# Mutating a helical minibinder against a Ktedonobacter ester cyclase

A binder for this site on the ester cyclase from Ktedonobacter had to cover a stretch of β-sheet where nonpolar side chains lie among acidic and basic ones. Covering such a surface displaces water, a cost that packing and polar partnerships must repay.

Target sequence: MTTELARGDKDIARQFYERAWNDADESVVDELLAEDFYNHELPDDNGQPHRERYKQAIRDTFTAFPDWKIDVYKIGDEGENVLMRYRCWGTHTGPGMGEPTGKRIEMEGATTVRVANGKIHEFWKRDNSSEAWKKLRSE

Starting minibinder, 83 residues: DEDKIANKFFDLAIEYLDIRDKLKKLKKNGEDKKVIDETRKKYNKLKKDLIKLYKELKKEGGKPSSMAERFMRIIEKDPDLDN

Computed backbone of the complex, before any changes:
């Protein structure tokens, strides 16, 4: 019985990631992230809601990498937590993140989200995006 | 490589959750003992591998360690499914 609710949670998490990172669909943030959404990977600041910071990340990524893609290839859940394994890639042909470098980047990561009442409330991730961004700018 | 250890840990974490759920269903449904025993062996191996990878992640530190710690607290509280 509890697994049925958790299965719905997996669909919410997968849909969020695929629409955000394949379709550049910022509206999914308003639809699927809770108003109190908290991204544990962001430094604290007291000026901007985490949902708006997530929308900005989508915009920045697709501006620099118009061909950006994500593949969520493993997903599991436990209680309110959904764990996802993903890979993503793109080619730096757009403006943003400095002058276009023409470089292709690939990265893999893991995400945990907490889903309650049909919305994502908390977000943790680990991937090599920091190293990938540095690689774009390395001389 | 810290990234490869973390990626492997979270791959196995999801596989563990899948196998744990499969094992619970097999036992609840009274399925064939041979299938239950094979699934239990996979469950036990995954749990051992996760513990080993978690120890390696703790030595490396950082963000993967904290995410892995949250997951490990879940499986450390699991009932023993061997019985």

The binder met the sheet with its first and third helices. A script chose the mutations, all in the binder, and each mutant was compared with its parent, the best design at that point. All structures and effects on binding described here were computed, and none was measured in a laboratory.

## Arg20Leu + Arg70Phe

Arg20Leu + Arg70Phe was predicted to destabilize the complex greatly. In helix 1, leucine replaced a salt bridge to target Glu78 with simple packing. In helix 3, phenylalanine lay against target Asn81, Thr112 and Trp124 but could not keep arginine's hydrogen bond to Asn81. Either polar loss may have mattered, and the starting design remained the parent.

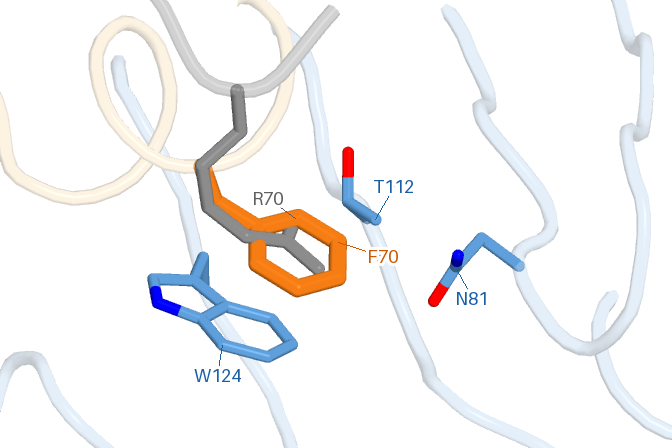
Arg70Phe near target Asn81, Thr112 and Trp124, with the old side chain gray, the new one orange and target residues blue. The close-ups each come from a single predicted structure, whose polar contacts are dashed; the text goes by what most predictions agree on, which may be fewer bonds.

## Asp18Asn + Pro64Ala

Asp18Asn + Pro64Ala was predicted to bind more tightly and became the parent. Binder Asp18, in helix 1, had only grazed target Ile75, whereas asparagine, whose amide can donate a hydrogen bond, bonded to its backbone. In helix 3, Ala64 packed against target Arg126, where proline had made no lasting contact. Binder Asn7 also gained hydrogen bonds to target Glu108 and Arg126. Neither mutation could be credited alone.

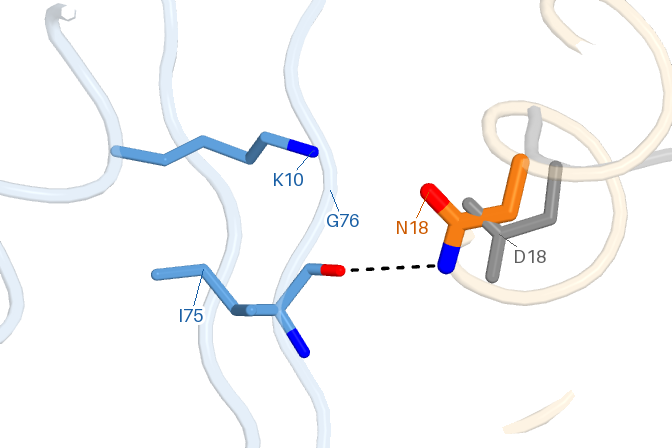
Asp18Asn beside target Lys10, Ile75 and Gly76.

## Ala6Glu + Ile14Val

Ala6Glu + Ile14Val left predicted binding essentially unchanged, and the parent was kept. In helix 1, Glu6 added a salt bridge to target Arg126, while the shorter Val14 still touched target Lys74, Ile75 and Leu83 but no longer reached Met84 or Arg85. A gain and a loss may have cancelled.

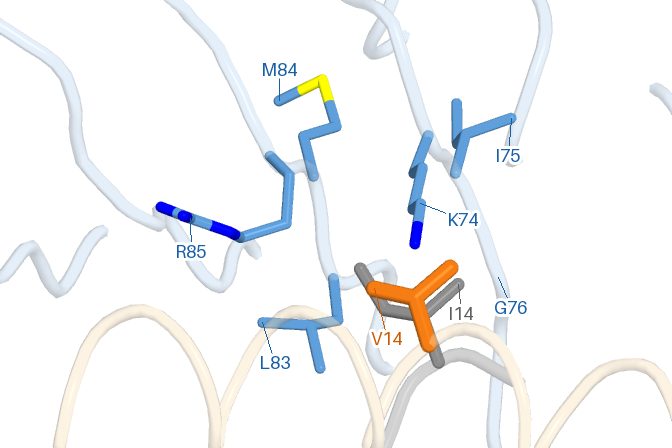
Ile14Val against target Lys74, Ile75, Gly76, Leu83, Met84 and Arg85.

## Asp11Val + Arg20Ala

Asp11Val + Arg20Ala underperformed severely in silico, and the binder could not be placed reliably. The mutations removed helix 1's salt bridges from Asp11 to target Arg85 and from Arg20 to target Glu78. Nonpolar replacements may have left those target charges poorly compensated.

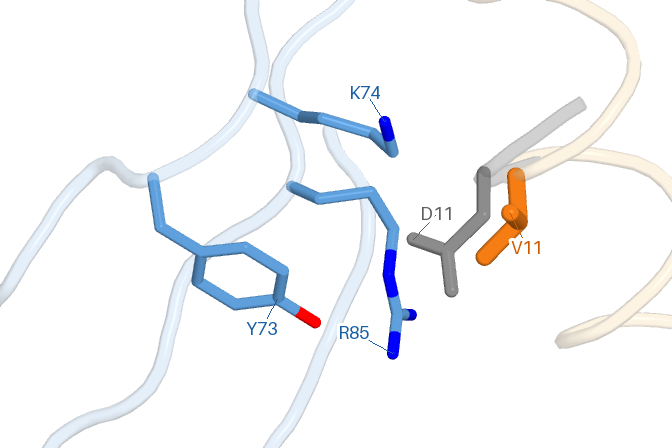
Asp11Val near target Tyr73, Lys74 and Arg85.

## Ile14Val + Met67Ile

Ile14Val + Met67Ile was inferior by the score. Val14 again fell short of target Met84 and Arg85. In helix 3, Met67 had spanned target Ala110, Thr111, Trp124, Lys125 and Arg126, and isoleucine lost the first two. Its shorter, branched side chain probably could not follow methionine across the sheet.

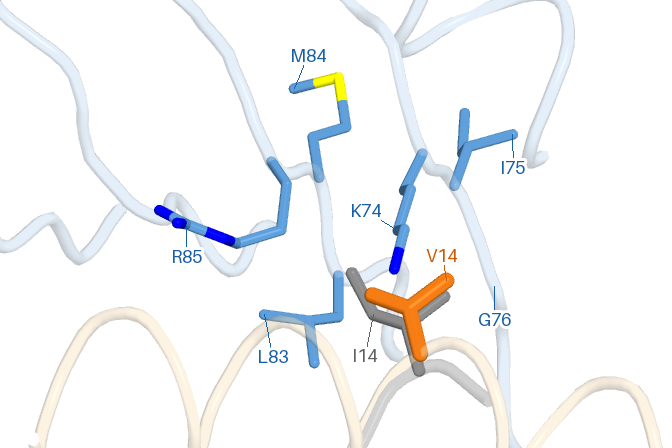
Ile14Val beside target Lys74, Ile75, Gly76, Leu83, Met84 and Arg85.

## Met67Ile + Arg70Tyr

Met67Ile + Arg70Tyr was predicted to diminish binding sharply. Ile67 retained only target Trp124 and Lys125. Tyr70 preserved the hydrogen bond to target Asn81 but gave up arginine's contact with Trp124. Thinner packing along helix 3 was a plausible cause, though the two contributions could not be separated.

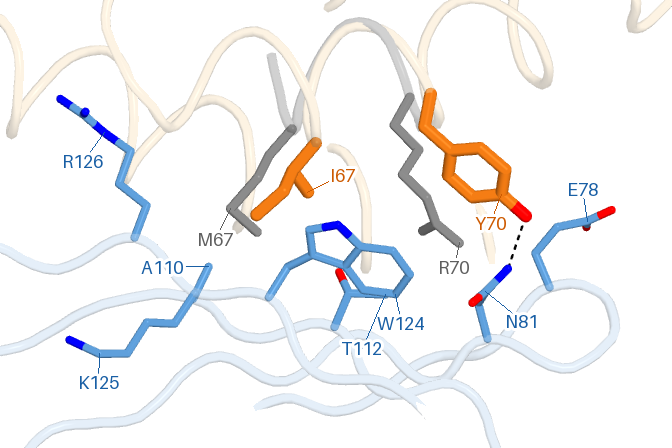
Met67Ile + Arg70Tyr among target Glu78, Asn81, Ala110, Thr112, Trp124, Lys125 and Arg126.

## Ile14Glu + Leu17Asn

Ile14Glu + Leu17Asn was far inferior by the score and yielded no trustworthy binding arrangement. Both original helix 1 residues had packed against target Leu83 and the strand preceding it. Polar replacements, one of them charged, would presumably be costly to bury there.

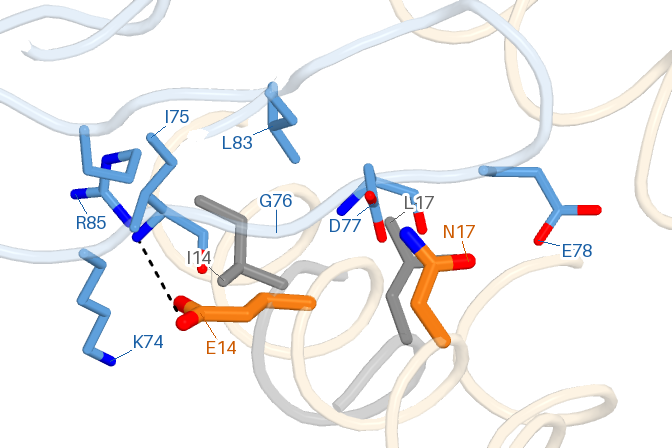
Ile14Glu + Leu17Asn near target Lys74, Ile75, Gly76, Asp77, Glu78, Leu83 and Arg85.

## Arg20Met + Lys63Phe

Arg20Met + Lys63Phe was predicted to bind much more weakly. Met20 still touched target Glu78, and Phe63, in helix 3, lay against target Glu41, Lys125 and Arg126. Each, however, had surrendered a salt bridge, to Glu78 and Glu41 respectively, and nonpolar contact apparently made a poor substitute.

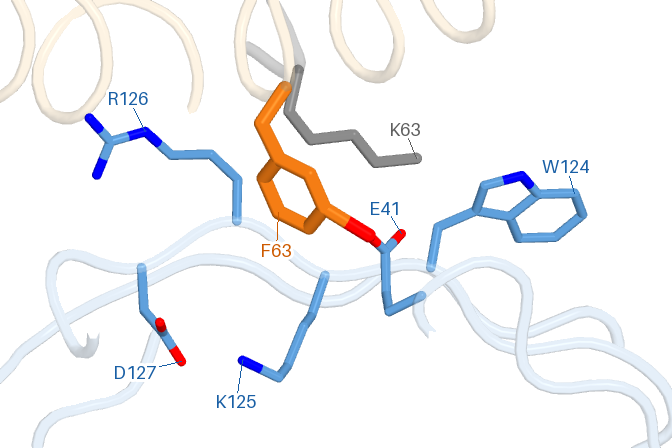
Lys63Phe near target Glu41, Trp124, Lys125, Arg126 and Asp127.

## Lys63Val + Met67Ile

Lys63Val + Met67Ile was predicted to destabilize the complex strongly. Val63 touched target Glu41 and Trp124 but offered no charge to pair with the glutamate. Ile67 contacted only target Thr112 and Trp124. Helix 3 thus lost both a salt bridge and much of methionine's reach.

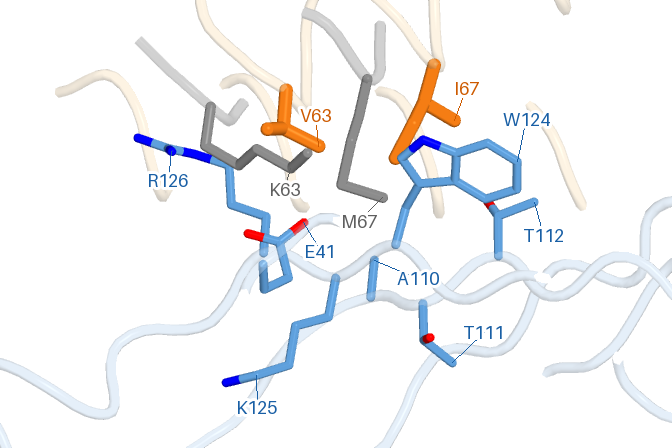
Lys63Val + Met67Ile near target Glu41, Ala110, Thr111, Thr112, Trp124, Lys125 and Arg126.

## Asp3Lys + Phe71Leu

Asp3Lys + Phe71Leu underperformed by a wide margin in silico. Reversing the charge near the start of helix 1 exchanged a salt bridge to target Arg126 for one to target Glu131. In helix 3, Leu71 scarcely reached target Leu83, on which phenylalanine had rested. The new ion pair apparently did not offset these losses.

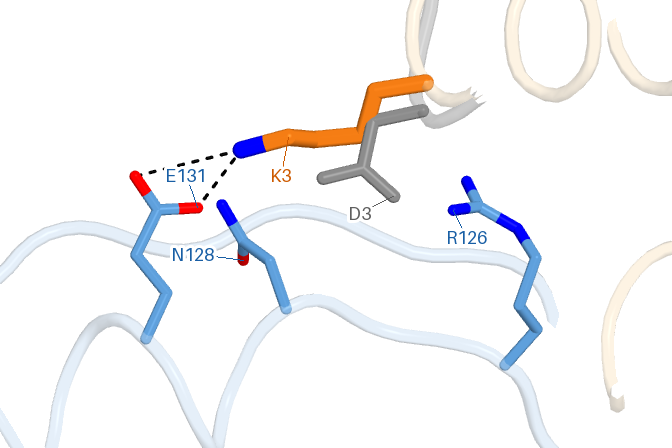
Asp3Lys near target Arg126, Asn128 and Glu131.

## Leu17His + Ile74Tyr

Leu17His + Ile74Tyr was predicted to diminish binding greatly. His17 hydrogen-bonded to target Asp77, including its backbone, but abandoned leucine's packing on Gly76, Glu78 and Leu83. Binder Tyr74, in helix 3, kept target Glu78 and traded Asn81 for Gly79. The added hydrogen bonds may have been worth less than the fit they replaced.

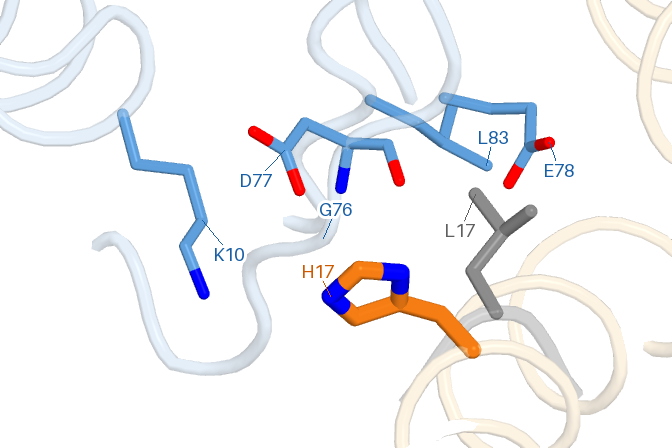
Leu17His near target Lys10, Gly76, Asp77, Glu78 and Leu83.

## Ile14Met + Arg20Gln

With Ile14Met + Arg20Gln, predicted binding was much weaker and the binder's position uncertain. Methionine kept position 14 nonpolar but changed its shape, while glutamine removed the charge that had paired with target Glu78. No dependable contacts were available to explain the result.

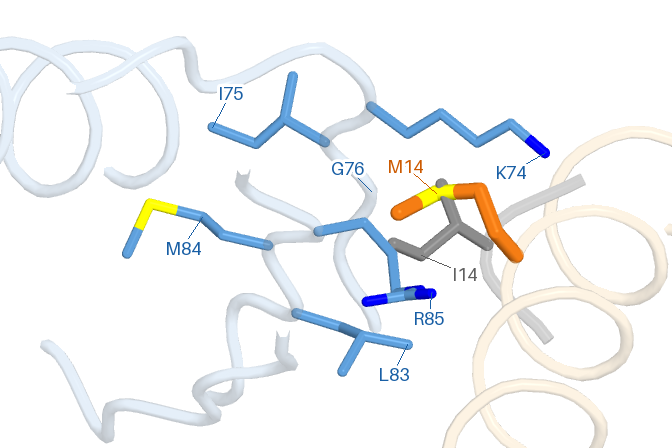
Ile14Met near target Lys74, Ile75, Gly76, Leu83, Met84 and Arg85.

## Asp11Gln + Arg70Phe

Asp11Gln + Arg70Phe was greatly inferior by the score, again without a credible docked structure. Neutral glutamine could not reproduce the salt bridge to target Arg85, and phenylalanine had no group to hydrogen-bond with target Asn81. Either deficit might have been responsible.

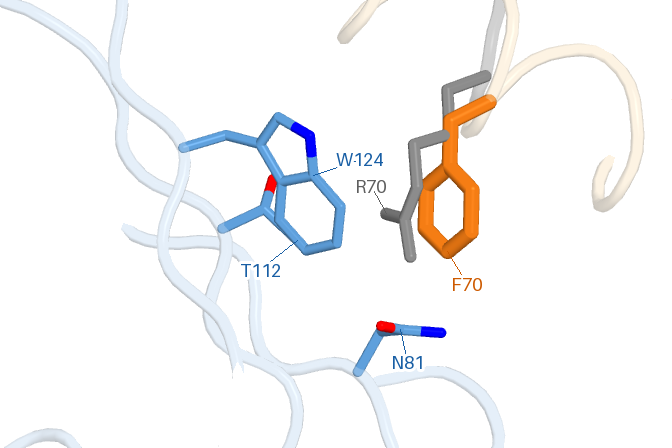
Arg70Phe beside target Asn81, Thr112 and Trp124.

## Arg70Tyr + Asp78Leu

Arg70Tyr + Asp78Leu was predicted to stabilize the complex and became the parent. Tyr70 kept the hydrogen bond to target Asn81 while packing on Asn81, Thr112 and Trp124. In the loop after helix 3, binder Asp78 had made no persistent contact, whereas leucine packed against target Glu78 and removed a negative charge near it. Tyrosine had fared badly alongside Met67Ile, so its value may have depended on Met67, or the gain may have come from Leu78.

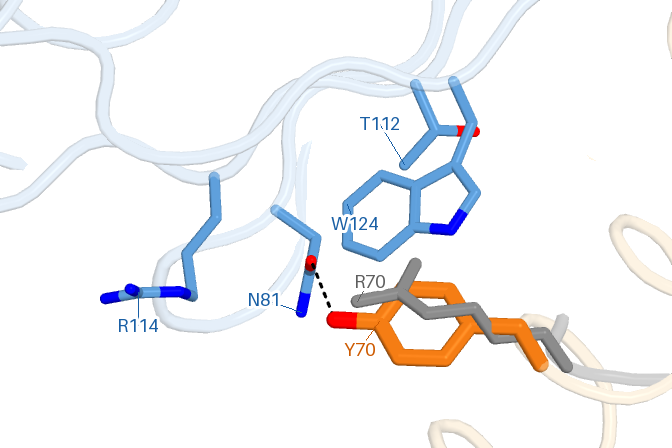
Arg70Tyr near target Asn81, Thr112, Arg114 and Trp124.

## Phe10Leu + Phe71Met

Phe10Leu + Phe71Met was predicted to bind far more weakly than the new parent. Leu10, in helix 1, kept target Ala110 but lost Arg126, while Met71 retained target Leu83 and added Thr112. Binder Asn7 lost its hydrogen bonds to target Glu108 and Arg126, suggesting that the rings had helped position their neighbors.

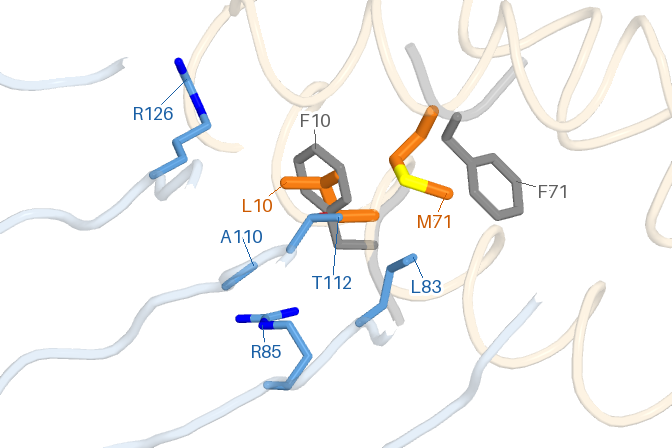
Phe10Leu + Phe71Met near target Leu83, Arg85, Ala110, Thr112 and Arg126.

## Phe10Leu + Ile14Val

Phe10Leu + Ile14Val underperformed heavily in silico. Leu10 this time touched both target Ala110 and Arg126, while Val14 lost target Met84 and Arg85. Binder Asn7 lost its hydrogen bond to target Arg126, and binder Lys63 its salt bridge to target Glu41. Valine had been tolerated alongside Ala6Glu, but shrinking adjacent turns of helix 1 perhaps removed too much bulk.

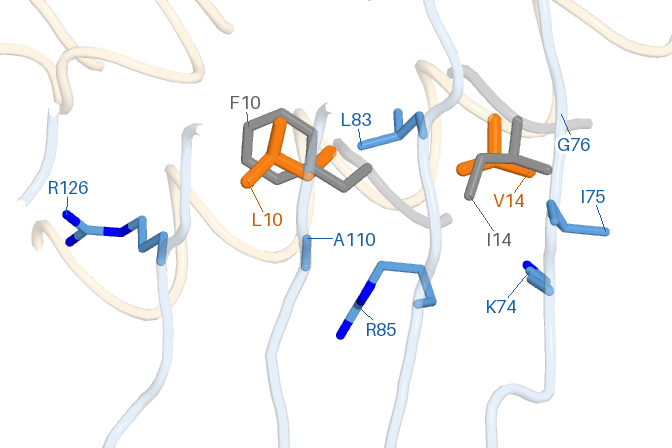
Phe10Leu + Ile14Val near target Lys74, Ile75, Gly76, Leu83, Arg85, Ala110 and Arg126.

## Asp3Arg + Met67Ile

Asp3Arg + Met67Ile was predicted to diminish binding substantially. Arg3 touched target Asn128 and paired with Glu131, giving up aspartate's bridge to Arg126. Ile67 was again confined to target Trp124 and Lys125. Both mutations thus withdrew from Arg126, a possible reason for the decline, and the parent stood.

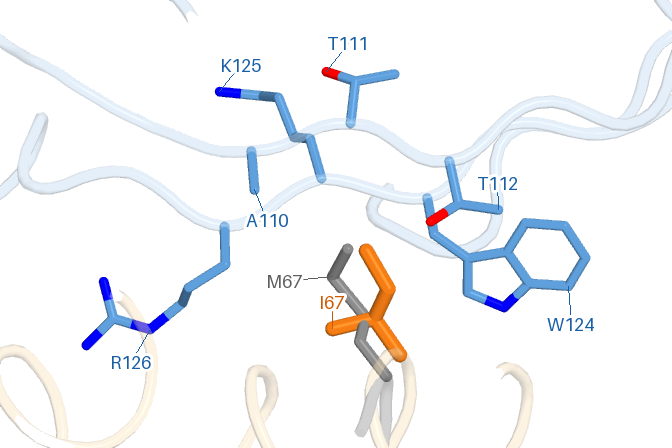
Met67Ile near target Ala110, Thr111, Thr112, Trp124, Lys125 and Arg126.

## The final design and the demands of the site

The best design carried Asp18Asn + Pro64Ala + Arg70Tyr + Asp78Leu. It was far superior to the starting design by the score, and its interface was modelled with confidence.

Final sequence: DEDKIANKFFDLAIEYLNIRDKLKKLKKNGEDKKVIDETRKKYNKLKKDLIKLYKELKKEGGKASSMAEYFMRIIEKLPDLDN

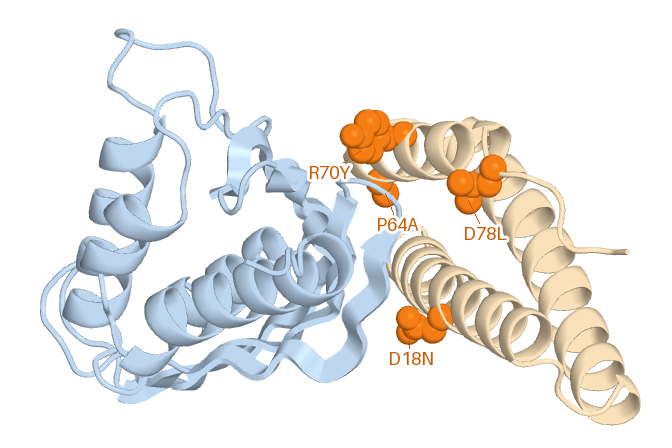
The final complex, with the target pale blue, the binder pale orange and side chains that differ from the start as orange spheres.

Because mutations came in pairs, the preferences at single positions remained inferences. The predictions favored a well-filled nonpolar center, with binder Ile14, Leu17 and Phe71 around target Leu83, binder Phe10 over target Ala110, and the long, flexible binder Met67 reaching from target Ala110 to Trp124.

Around this center, they favored complementary polar groups. Binder Asp3 paired with target Arg126, binder Asp11 with target Lys74 and Arg85, and binder Lys63 with target Glu41. The amide of binder Asn7 engaged target Arg85, Glu108 and Arg126, and that of binder Asn18 the target Ile75 backbone. Position 70 appeared to need a hydrogen-bonding group for target Asn81. Alanine at 64 and leucine at 78 accompanied the gains, and every mutant lacking binder Arg20 fared badly, although its salt bridge was not evident in the final model.

The predictions disfavored mutants that put polar residues at binder positions 14 and 17, isoleucine at 67, smaller side chains at 10 and 71, a positive charge at 3, or neutral residues at 11, 20 and 63. They favored adding contacts at the margin while preserving the central packing and its surrounding charge pairs.